Nanobody swaps against a Proteus mirabilis oxidoreductase

The target is an SDR family oxidoreductase from Proteus mirabilis, or possibly one domain of it. The site combines several loops with neighbouring helices and offers charged, polar and hydrophobic patches.

Target sequence: MLQCDINNDKSIHDFLDKLKAYANAIHILINNAGVIKDELFSAINISEFEYVIKTNLLGTCQFTKQLLLLLRSAEKATIINVASIAGIVPSIGQSNYSAAKAGIIGFTHTLAAELAGKGIRVNAVAPGMIESDMVKKVSRQVVRHIKSVIPLQRLGASAEVANTIVFLSSEASSYIVGQTLIVDGGMVMR

Starting nanobody: EVQLLESGGGLVQPGGSLRLSCAASGRISGRNSDAWFRQAPGKERELVSEIGRSGVIRYADSVKGRFTISRDNSKNTLYLQMNSLKPEDTAVYYCNAQLFLSVFRFQYWGQGTLVTVSS

The two are predicted to dock like this:
Amino acid sequence: MLQCDINNDKSIHDFLDKLKAYANAIHILINNAGVIKDELFSAINISEFEYVIKTNLLGTCQFTKQLLLLLRSAEKATIINVASIAGIVPSIGQSNYSAAKAGIIGFTHTLAAELAGKGIRVNAVAPGMIESDMVKKVSRQVVRHIKSVIPLQRLGASAEVANTIVFLSSEASSYIVGQTLIVDGGMVMR
Amino acid sequence: EVQLLESGGGLVQPGGSLRLSCAASGRISGRNSDAWFRQAPGKERELVSEIGRSGVIRYADSVKGRFTISRDNSKNTLYLQMNSLKPEDTAVYYCNAQLFLSVFRFQYWGQGTLVTVSS
Repeated sequence: MLQCDINNDKSIHDFLDKLKAYANAIHILINNAGVIKDELFSAINISEFEYVIKTNLLGTCQFTKQLLLLLRSAEKATIINVASIAGIVPSIGQSNYSAAKAGIIGFTHTLAAELAGKGIRVNAVAPGMIESDMVKKVSRQVVRHIKSVIPLQRLGASAEVANTIVFLSSEASSYIVGQTLIVDGGMVMR
Repeated sequence: EVQLLESGGGLVQPGGSLRLSCAASGRISGRNSDAWFRQAPGKERELVSEIGRSGVIRYADSVKGRFTISRDNSKNTLYLQMNSLKPEDTAVYYCNAQLFLSVFRFQYWGQGTLVTVSS
């Protein structure tokens, strides 16, 4: 297991040096790193806004760029970027997170177009409300309201998002390029 | 479930001081923004002060320099220290808490505590 802080250029370089000792190619890159610093924009700490943008958007872009040669060394490769429905629809208290995740969707579109001819497919997933330890800490009334808004009337499991990522990484999705698959139990339909 | 209860209101003479408290019960994550609002008779509810999760504080111009918002996260309690009180500060004071969970936002309001400033 190799560790990397994608918000740190030196950490990325150190990781790549170590990785090259183990592998000549990367077939699948999953960009799932992310942080949240939720706050109403009226009360936002600008340093936290910057941190969220740097980690969730810029760090992902830098990491992907540094891995590009290894991805191109594979005969076929795929990149899956984890966005969020917060990058697609309003999310009060998440102006920073929403901006970063919308940026990931735009990044996915352009990178997919650039890399398709080089044997690299790029797609995104946009999860909705997924079961987590954070959700377990809130009142049952809050959870009940959330479930009532979701057409499937439940939160998603992390495995349900993972299964979509596996599908997008496999030959079963070989003709899917530059897409964002929404995995949210029907909250956002388009 | 989350309940907010204000206390510390009352009758005070001009120039006096009061300290309002807002105790929260139930499950509230550390991702809340907290605020004090007030509503004077015949007027709309207005923001008095807010404190963000990271500690960024804002005050309405009418109370700046006289009121101080603070929060004790270990006690789940929000405070408003009100000094140099004026008759125009007479209002029902409400505490407000906001919980963010992805695309969902929840607001909680207390029942209010009356502050009356008169000679």

All structures and outcomes here are computed rather than measured, so any effect on binding may be mistaken. Numbering is sequential along each chain, not by an antibody scheme. Each round swaps nanobody residues in the template, meaning the best design so far.

Round 1. Q: In CDR3, Arg105 rests on target Ile92, and Phe106 on target Val142, His145 and Ile146. What does Arg105Lys + Phe106Trp do? A: The pair is predicted to impair binding severely, and the template stays. No reliable complex emerges. Tryptophan may be too bulky against the target helix, but either swap could be responsible.

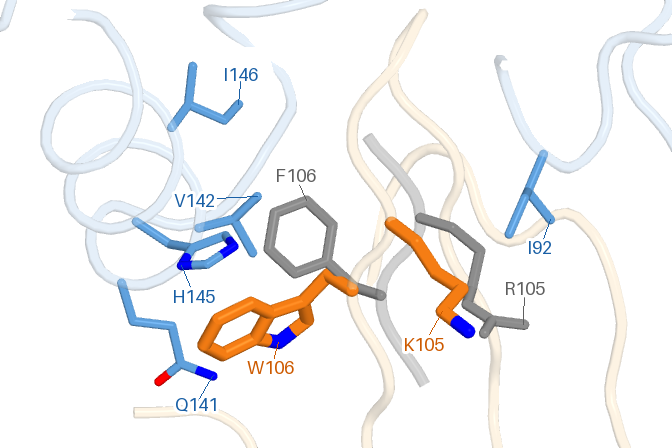
Arg105Lys + Phe106Trp near target Ile92, Val142, His145 and Ile146, with old side chains gray, new ones orange and target residues blue. In every panel, a dashed line is a polar contact in that particular model; a bond that most other predictions lack is treated as absent in the text.

Round 2. Q: Val103 touches target Ile85, Ala86 and Ser91, and its backbone hydrogen-bonds to that serine. Phe104 lies against target Met129, Ile146, Val149 and Met187. How does Val103Ile + Phe104Pro fare? A: It scores far below the template, with no dependable binding geometry. Proline removes an aromatic ring and constrains the backbone, a plausible cause, though the larger isoleucine could also contribute.

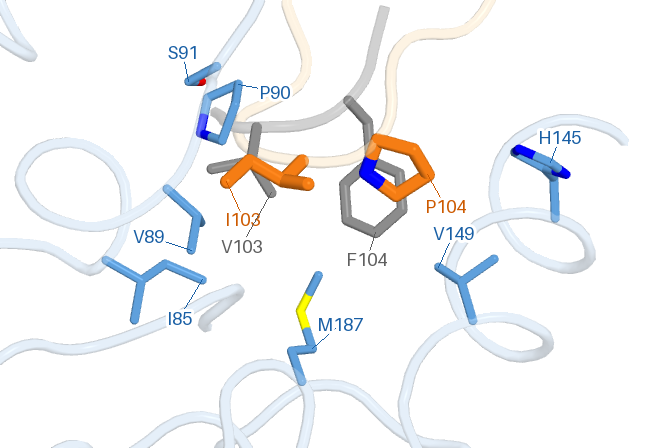
Val103Ile + Phe104Pro near target Ile85, Ser91, Val149 and Met187.

Round 3. Q: Ser102 makes a backbone hydrogen bond to target Ser91, while Tyr108 only grazes target Val142. What follows from Ser102Tyr + Tyr108Phe? A: The modelled interface deteriorates sharply. Tyr102 keeps the backbone bond, meets target Ser84, Ile85, Gly128 and Met129, and hydrogen-bonds to Ser84 and the Pro127 backbone. Phe108 stays peripheral. Elsewhere, nanobody Leu101 gains target Met129 and nanobody Ser54 loses target Asn45. The added contacts do not explain the decline.

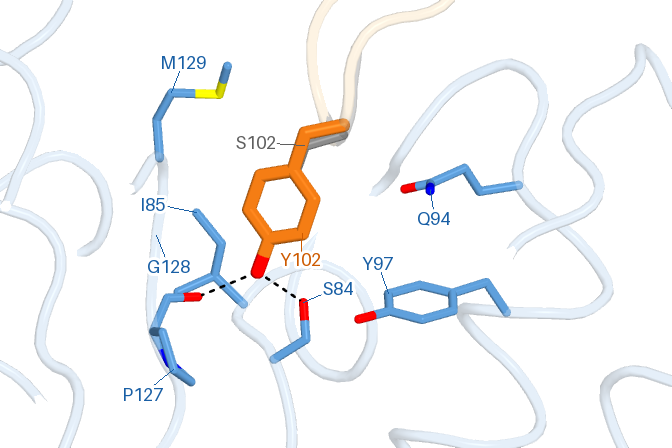
Ser102Tyr near target Ser84, Ile85, Pro127, Gly128 and Met129.

Round 4. Q: Gly52 in CDR2 brushes target Glu39 and Ala43. What is the effect of Gly52Pro? A: It is predicted to be very damaging, and the nanobody cannot be placed with confidence. Proline's rigid ring probably distorts the stretch leading into nanobody Arg53, which engages the target closely.

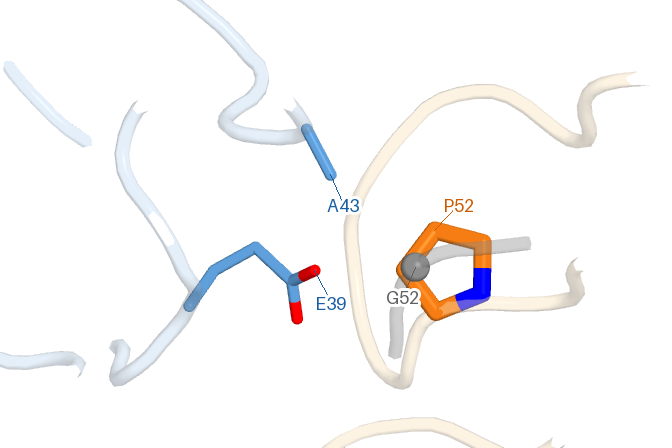
Gly52Pro near target Glu39 and Ala43.

Round 5. Q: Arg58 in CDR2 has only a glancing contact with target Ser42. How does Arg58Leu compare? A: It is predicted to improve binding, and this design becomes the template. Leucine hardly reaches Ser42 either, so the contacts leave the gain unexplained.

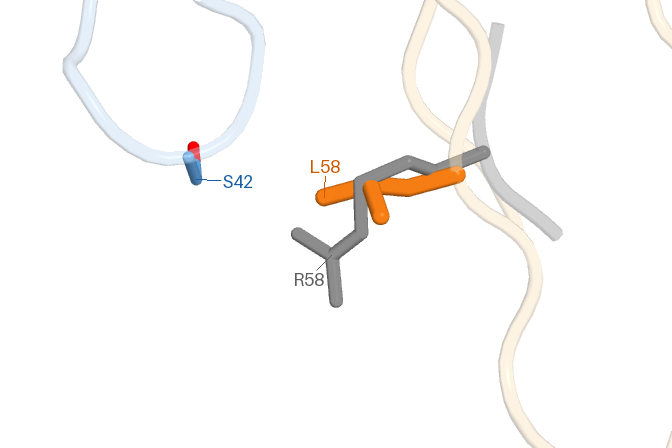
Arg58Leu near target Ser42.

Round 6. Q: Leu58 skims target Ser42, and Arg105 rests on target Ile92. What does Leu58Asn + Arg105His do? A: The modelled interface improves, and both swaps enter the template. Asn58 hydrogen-bonds to the Ser42 backbone and His105 retains Ile92, while nanobody Glu50 loses contact with target Ala43. A short amide plausibly suits this loop's accessible backbone, but neither swap can claim the credit alone.

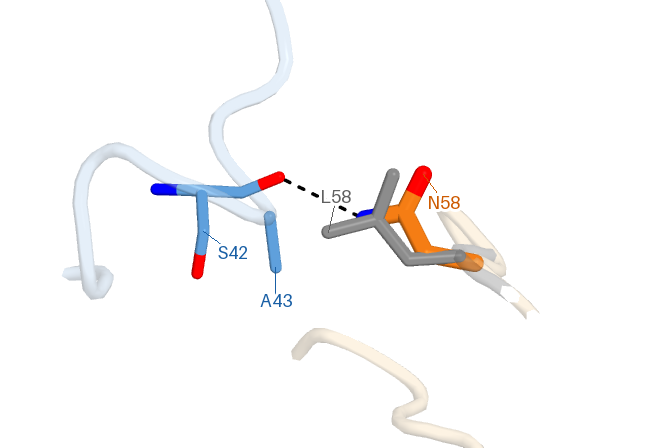
Leu58Asn near target Ser42 and Ala43.

Round 7. Q: Ser33 in CDR1 hydrogen-bonds to target Glu39, and Tyr108 grazes target Val142. How does Ser33Asp + Tyr108Phe fare? A: The pair is predicted to be harmful. Asp33 bonds to the backbone of target Leu40 but brings a negative charge close to Glu39. Repulsion is a likely cause, although Phe108, still peripheral, may play a part.

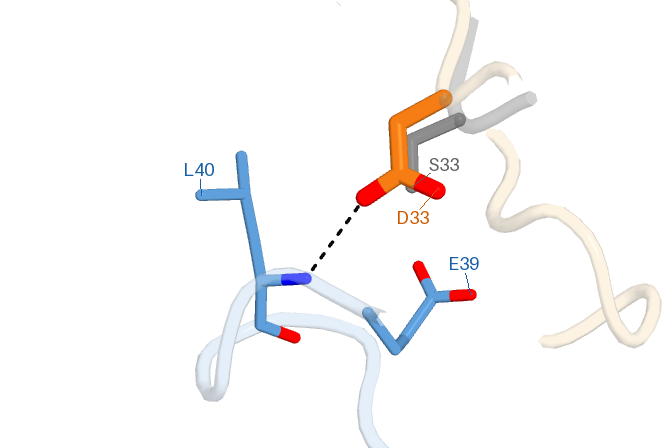
Ser33Asp near target Glu39 and Leu40.

Round 8. Q: Phe104 occupies the hydrophobic patch of target Met129, Ile146, Val149 and Met187. What follows from Phe104Met? A: It is predicted to be tolerated, scoring about level with the template, which stays. Met104 keeps only Met129 and Val149, while nanobody Ser102 gains contact with Met129. A flexible hydrophobic chain can apparently stand in for the ring.

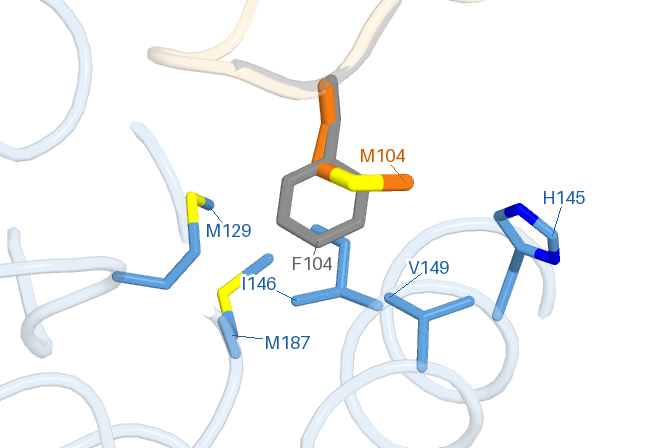
Phe104Met near target Met129, Ile146, Val149 and Met187.

Round 9. Q: Phe100 nestles among target Asp38, Glu39, Leu40, Ile92 and Gly93. What is the effect of Phe100Tyr? A: The swap is predicted to impair binding. Tyr100 adds a hydrogen bond to the Leu40 backbone but loses Ile92. The hydroxyl may shift the ring, costing more in hydrophobic contact than the bond repays.

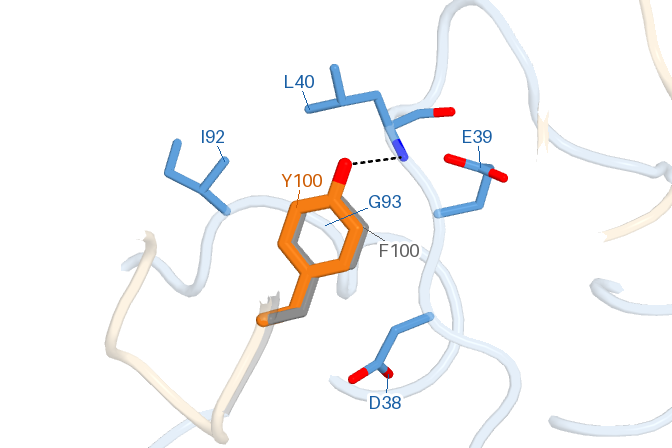
Phe100Tyr near target Asp38, Glu39, Leu40, Ile92 and Gly93.

Round 10. Q: The Ser102 backbone bonds to target Ser91, and Phe106 covers target Val142, His145 and Ile146. How does Ser102Tyr + Phe106Leu compare? A: It scores below the template. Tyr102 makes its round 3 contacts and adds a bond to the target's Ile85 backbone, while Leu106 reaches only Val142. Nanobody Leu99 loses Val142, and nanobody Val103 loses its backbone bond to Ser91. Tyrosine may displace CDR3, or leucine may cover too little of the helix.

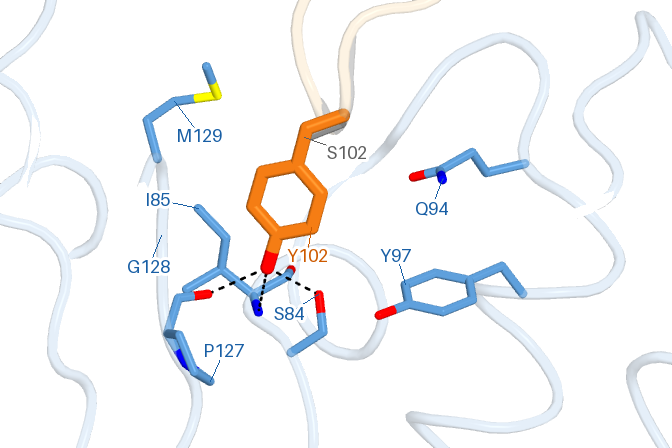
Ser102Tyr near target Ser84, Ile85, Pro127, Gly128 and Met129.

Round 11. Q: Ser54 touches target Asn45, and Val56 touches target Ala43 and Asn45. What does Ser54His + Val56Leu do? A: The pair is predicted to be highly damaging. Both residues lose Asn45, and His54 lies against target Lys37 and Glu48. Nanobody Arg53 gives up its contact with Lys37, its bond to the target's Asp38 backbone and its salt bridge with Glu48. The added bulk seems to crowd the arginine out.

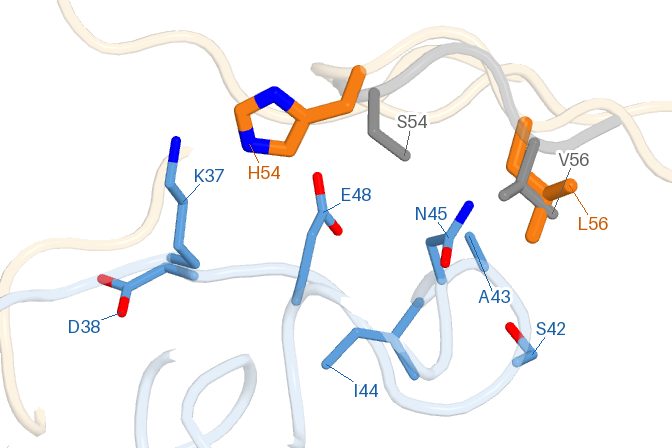
Ser54His + Val56Leu near target Lys37, Asp38, Ala43, Asn45 and Glu48.

Round 12. Q: Ser29 brushes target Met134 and Lys137, and Glu50 hydrogen-bonds to target Ser42. How does Ser29Tyr + Glu50Tyr fare? A: The modelled interface deteriorates. Tyr29 finds no lasting partner. Tyr50 lies on target Ser42 and Ala43 and bonds to the Ser42 backbone, while nanobody Asn58 loses its own bond there. The two may compete, though the swap at 29 could matter too.

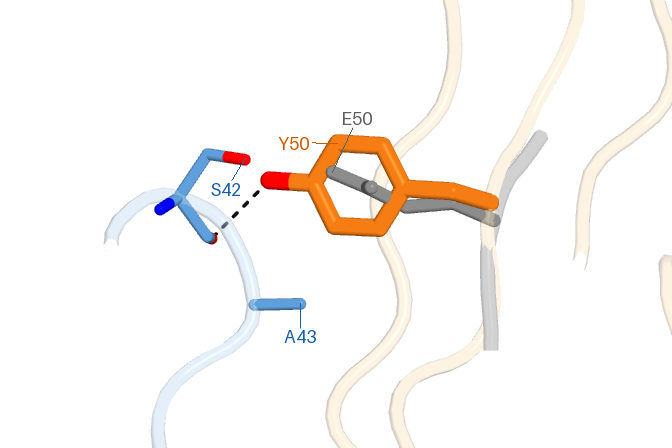
Glu50Tyr near target Ser42 and Ala43.

Round 13. Q: Asp34 makes no persistent contact with the target, and Ser54 touches target Asn45. What follows from Asp34Met + Ser54Asn? A: The combination is predicted to be harmful. Met34 also stays clear of the target, while Asn54 keeps Asn45 and adds a hydrogen bond to target Glu48. These contacts offer no explanation for the loss.

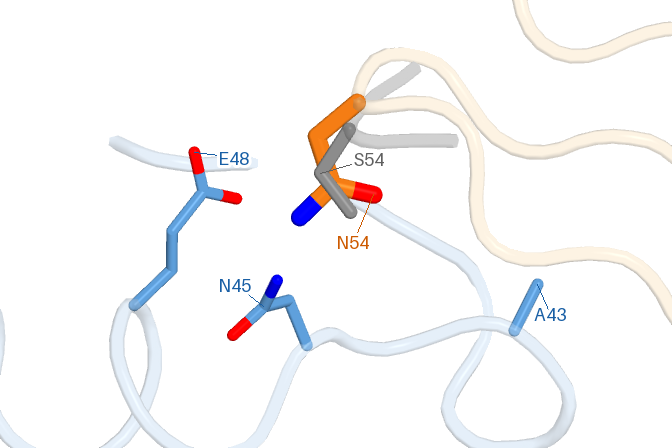
Ser54Asn near target Ala43, Asn45 and Glu48.

Round 14. Q: Ser33 hydrogen-bonds to target Glu39. What is the effect of Ser33Lys? A: It scores far below the template. Despite its opposite charge, Lys33 forms no salt bridge with Glu39. It lies against target Leu40, which nanobody Gln98 no longer touches. Together with round 7, this suggests that a small, neutral hydrogen-bond donor fits best.

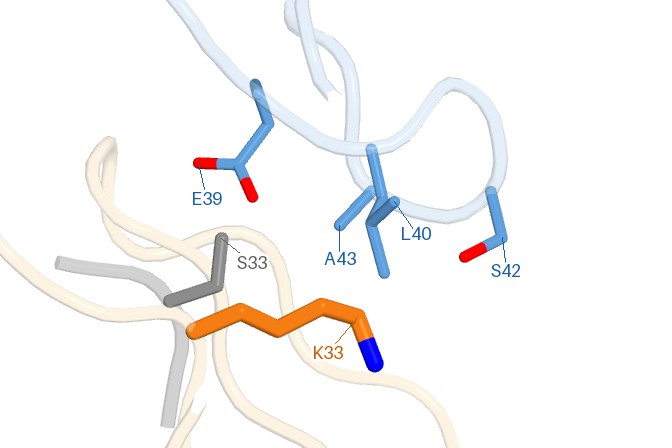
Ser33Lys near target Glu39, Leu40, Ser42 and Ala43.

Round 15. Q: Arg53 lies against target Lys37 despite their like charges, hydrogen-bonds to target Asp38 and Glu39, and forms a salt bridge with target Glu48. How does Arg53Tyr compare? A: It is predicted to impair binding. Tyr53 keeps only its backbone bond to Glu39. Nanobody Arg31 picks up Lys37 and Asp38, but apparently cannot make up for the missing salt bridge.

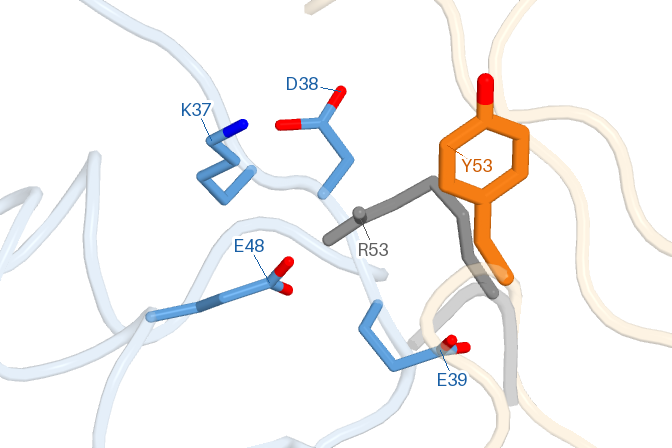
Arg53Tyr near target Lys37, Asp38, Glu39 and Glu48.

The best design comes from round 6 and differs from the start by Arg58Asn + Arg105His. It scores far above the starting nanobody, and its interface is predicted with confidence.

Final nanobody: EVQLLESGGGLVQPGGSLRLSCAASGRISGRNSDAWFRQAPGKERELVSEIGRSGVINYADSVKGRFTISRDNSKNTLYLQMNSLKPEDTAVYYCNAQLFLSVFHFQYWGQGTLVTVSS

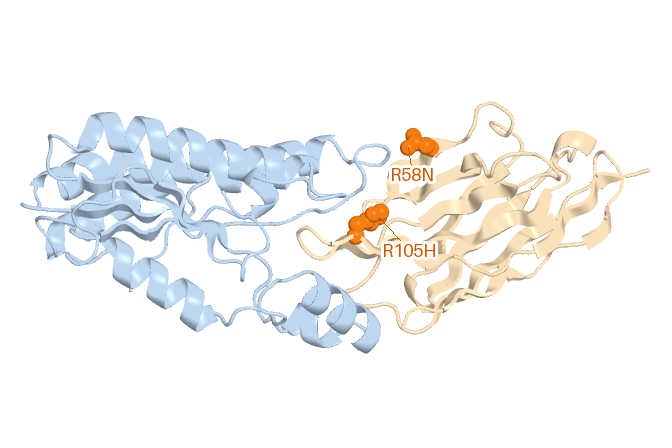
The whole final complex, with the target pale blue, the nanobody pale orange and the side chains that differ from the start as orange spheres.

For this target, the predictions favor a largely hydrophobic CDR3. Nanobody Phe100 sits between target Leu40 and Ile92, Phe or Met at 104 meets target Met129 and Val149, and Phe106 covers the helix around target Val142. Nanobody Ser102 and Val103 hold target Ser91 through their backbones, and His105 rests on Ile92.

Along the target loop from Lys37 to Asn45, the predictions favor well-placed polar groups: nanobody Ser33 for Glu39, Glu50 and Asn58 for Ser42, and Arg53 for the Asp38 backbone and nearby Glu48. Compact nanobody residues at 52, 54 and 56 appear to suit this stretch.

The predictions argue against proline at nanobody position 52, lysine at 33, and tyrosine at 53 or 100. Aspartate at 33, tyrosine at 50 or 102, proline at 104, replacements for Phe106, and added bulk at 54 or 56 are also suspect, though each is seen only in a paired swap. Extra contacts alone are a poor guide, since several designs gain hydrogen bonds and still score below the template.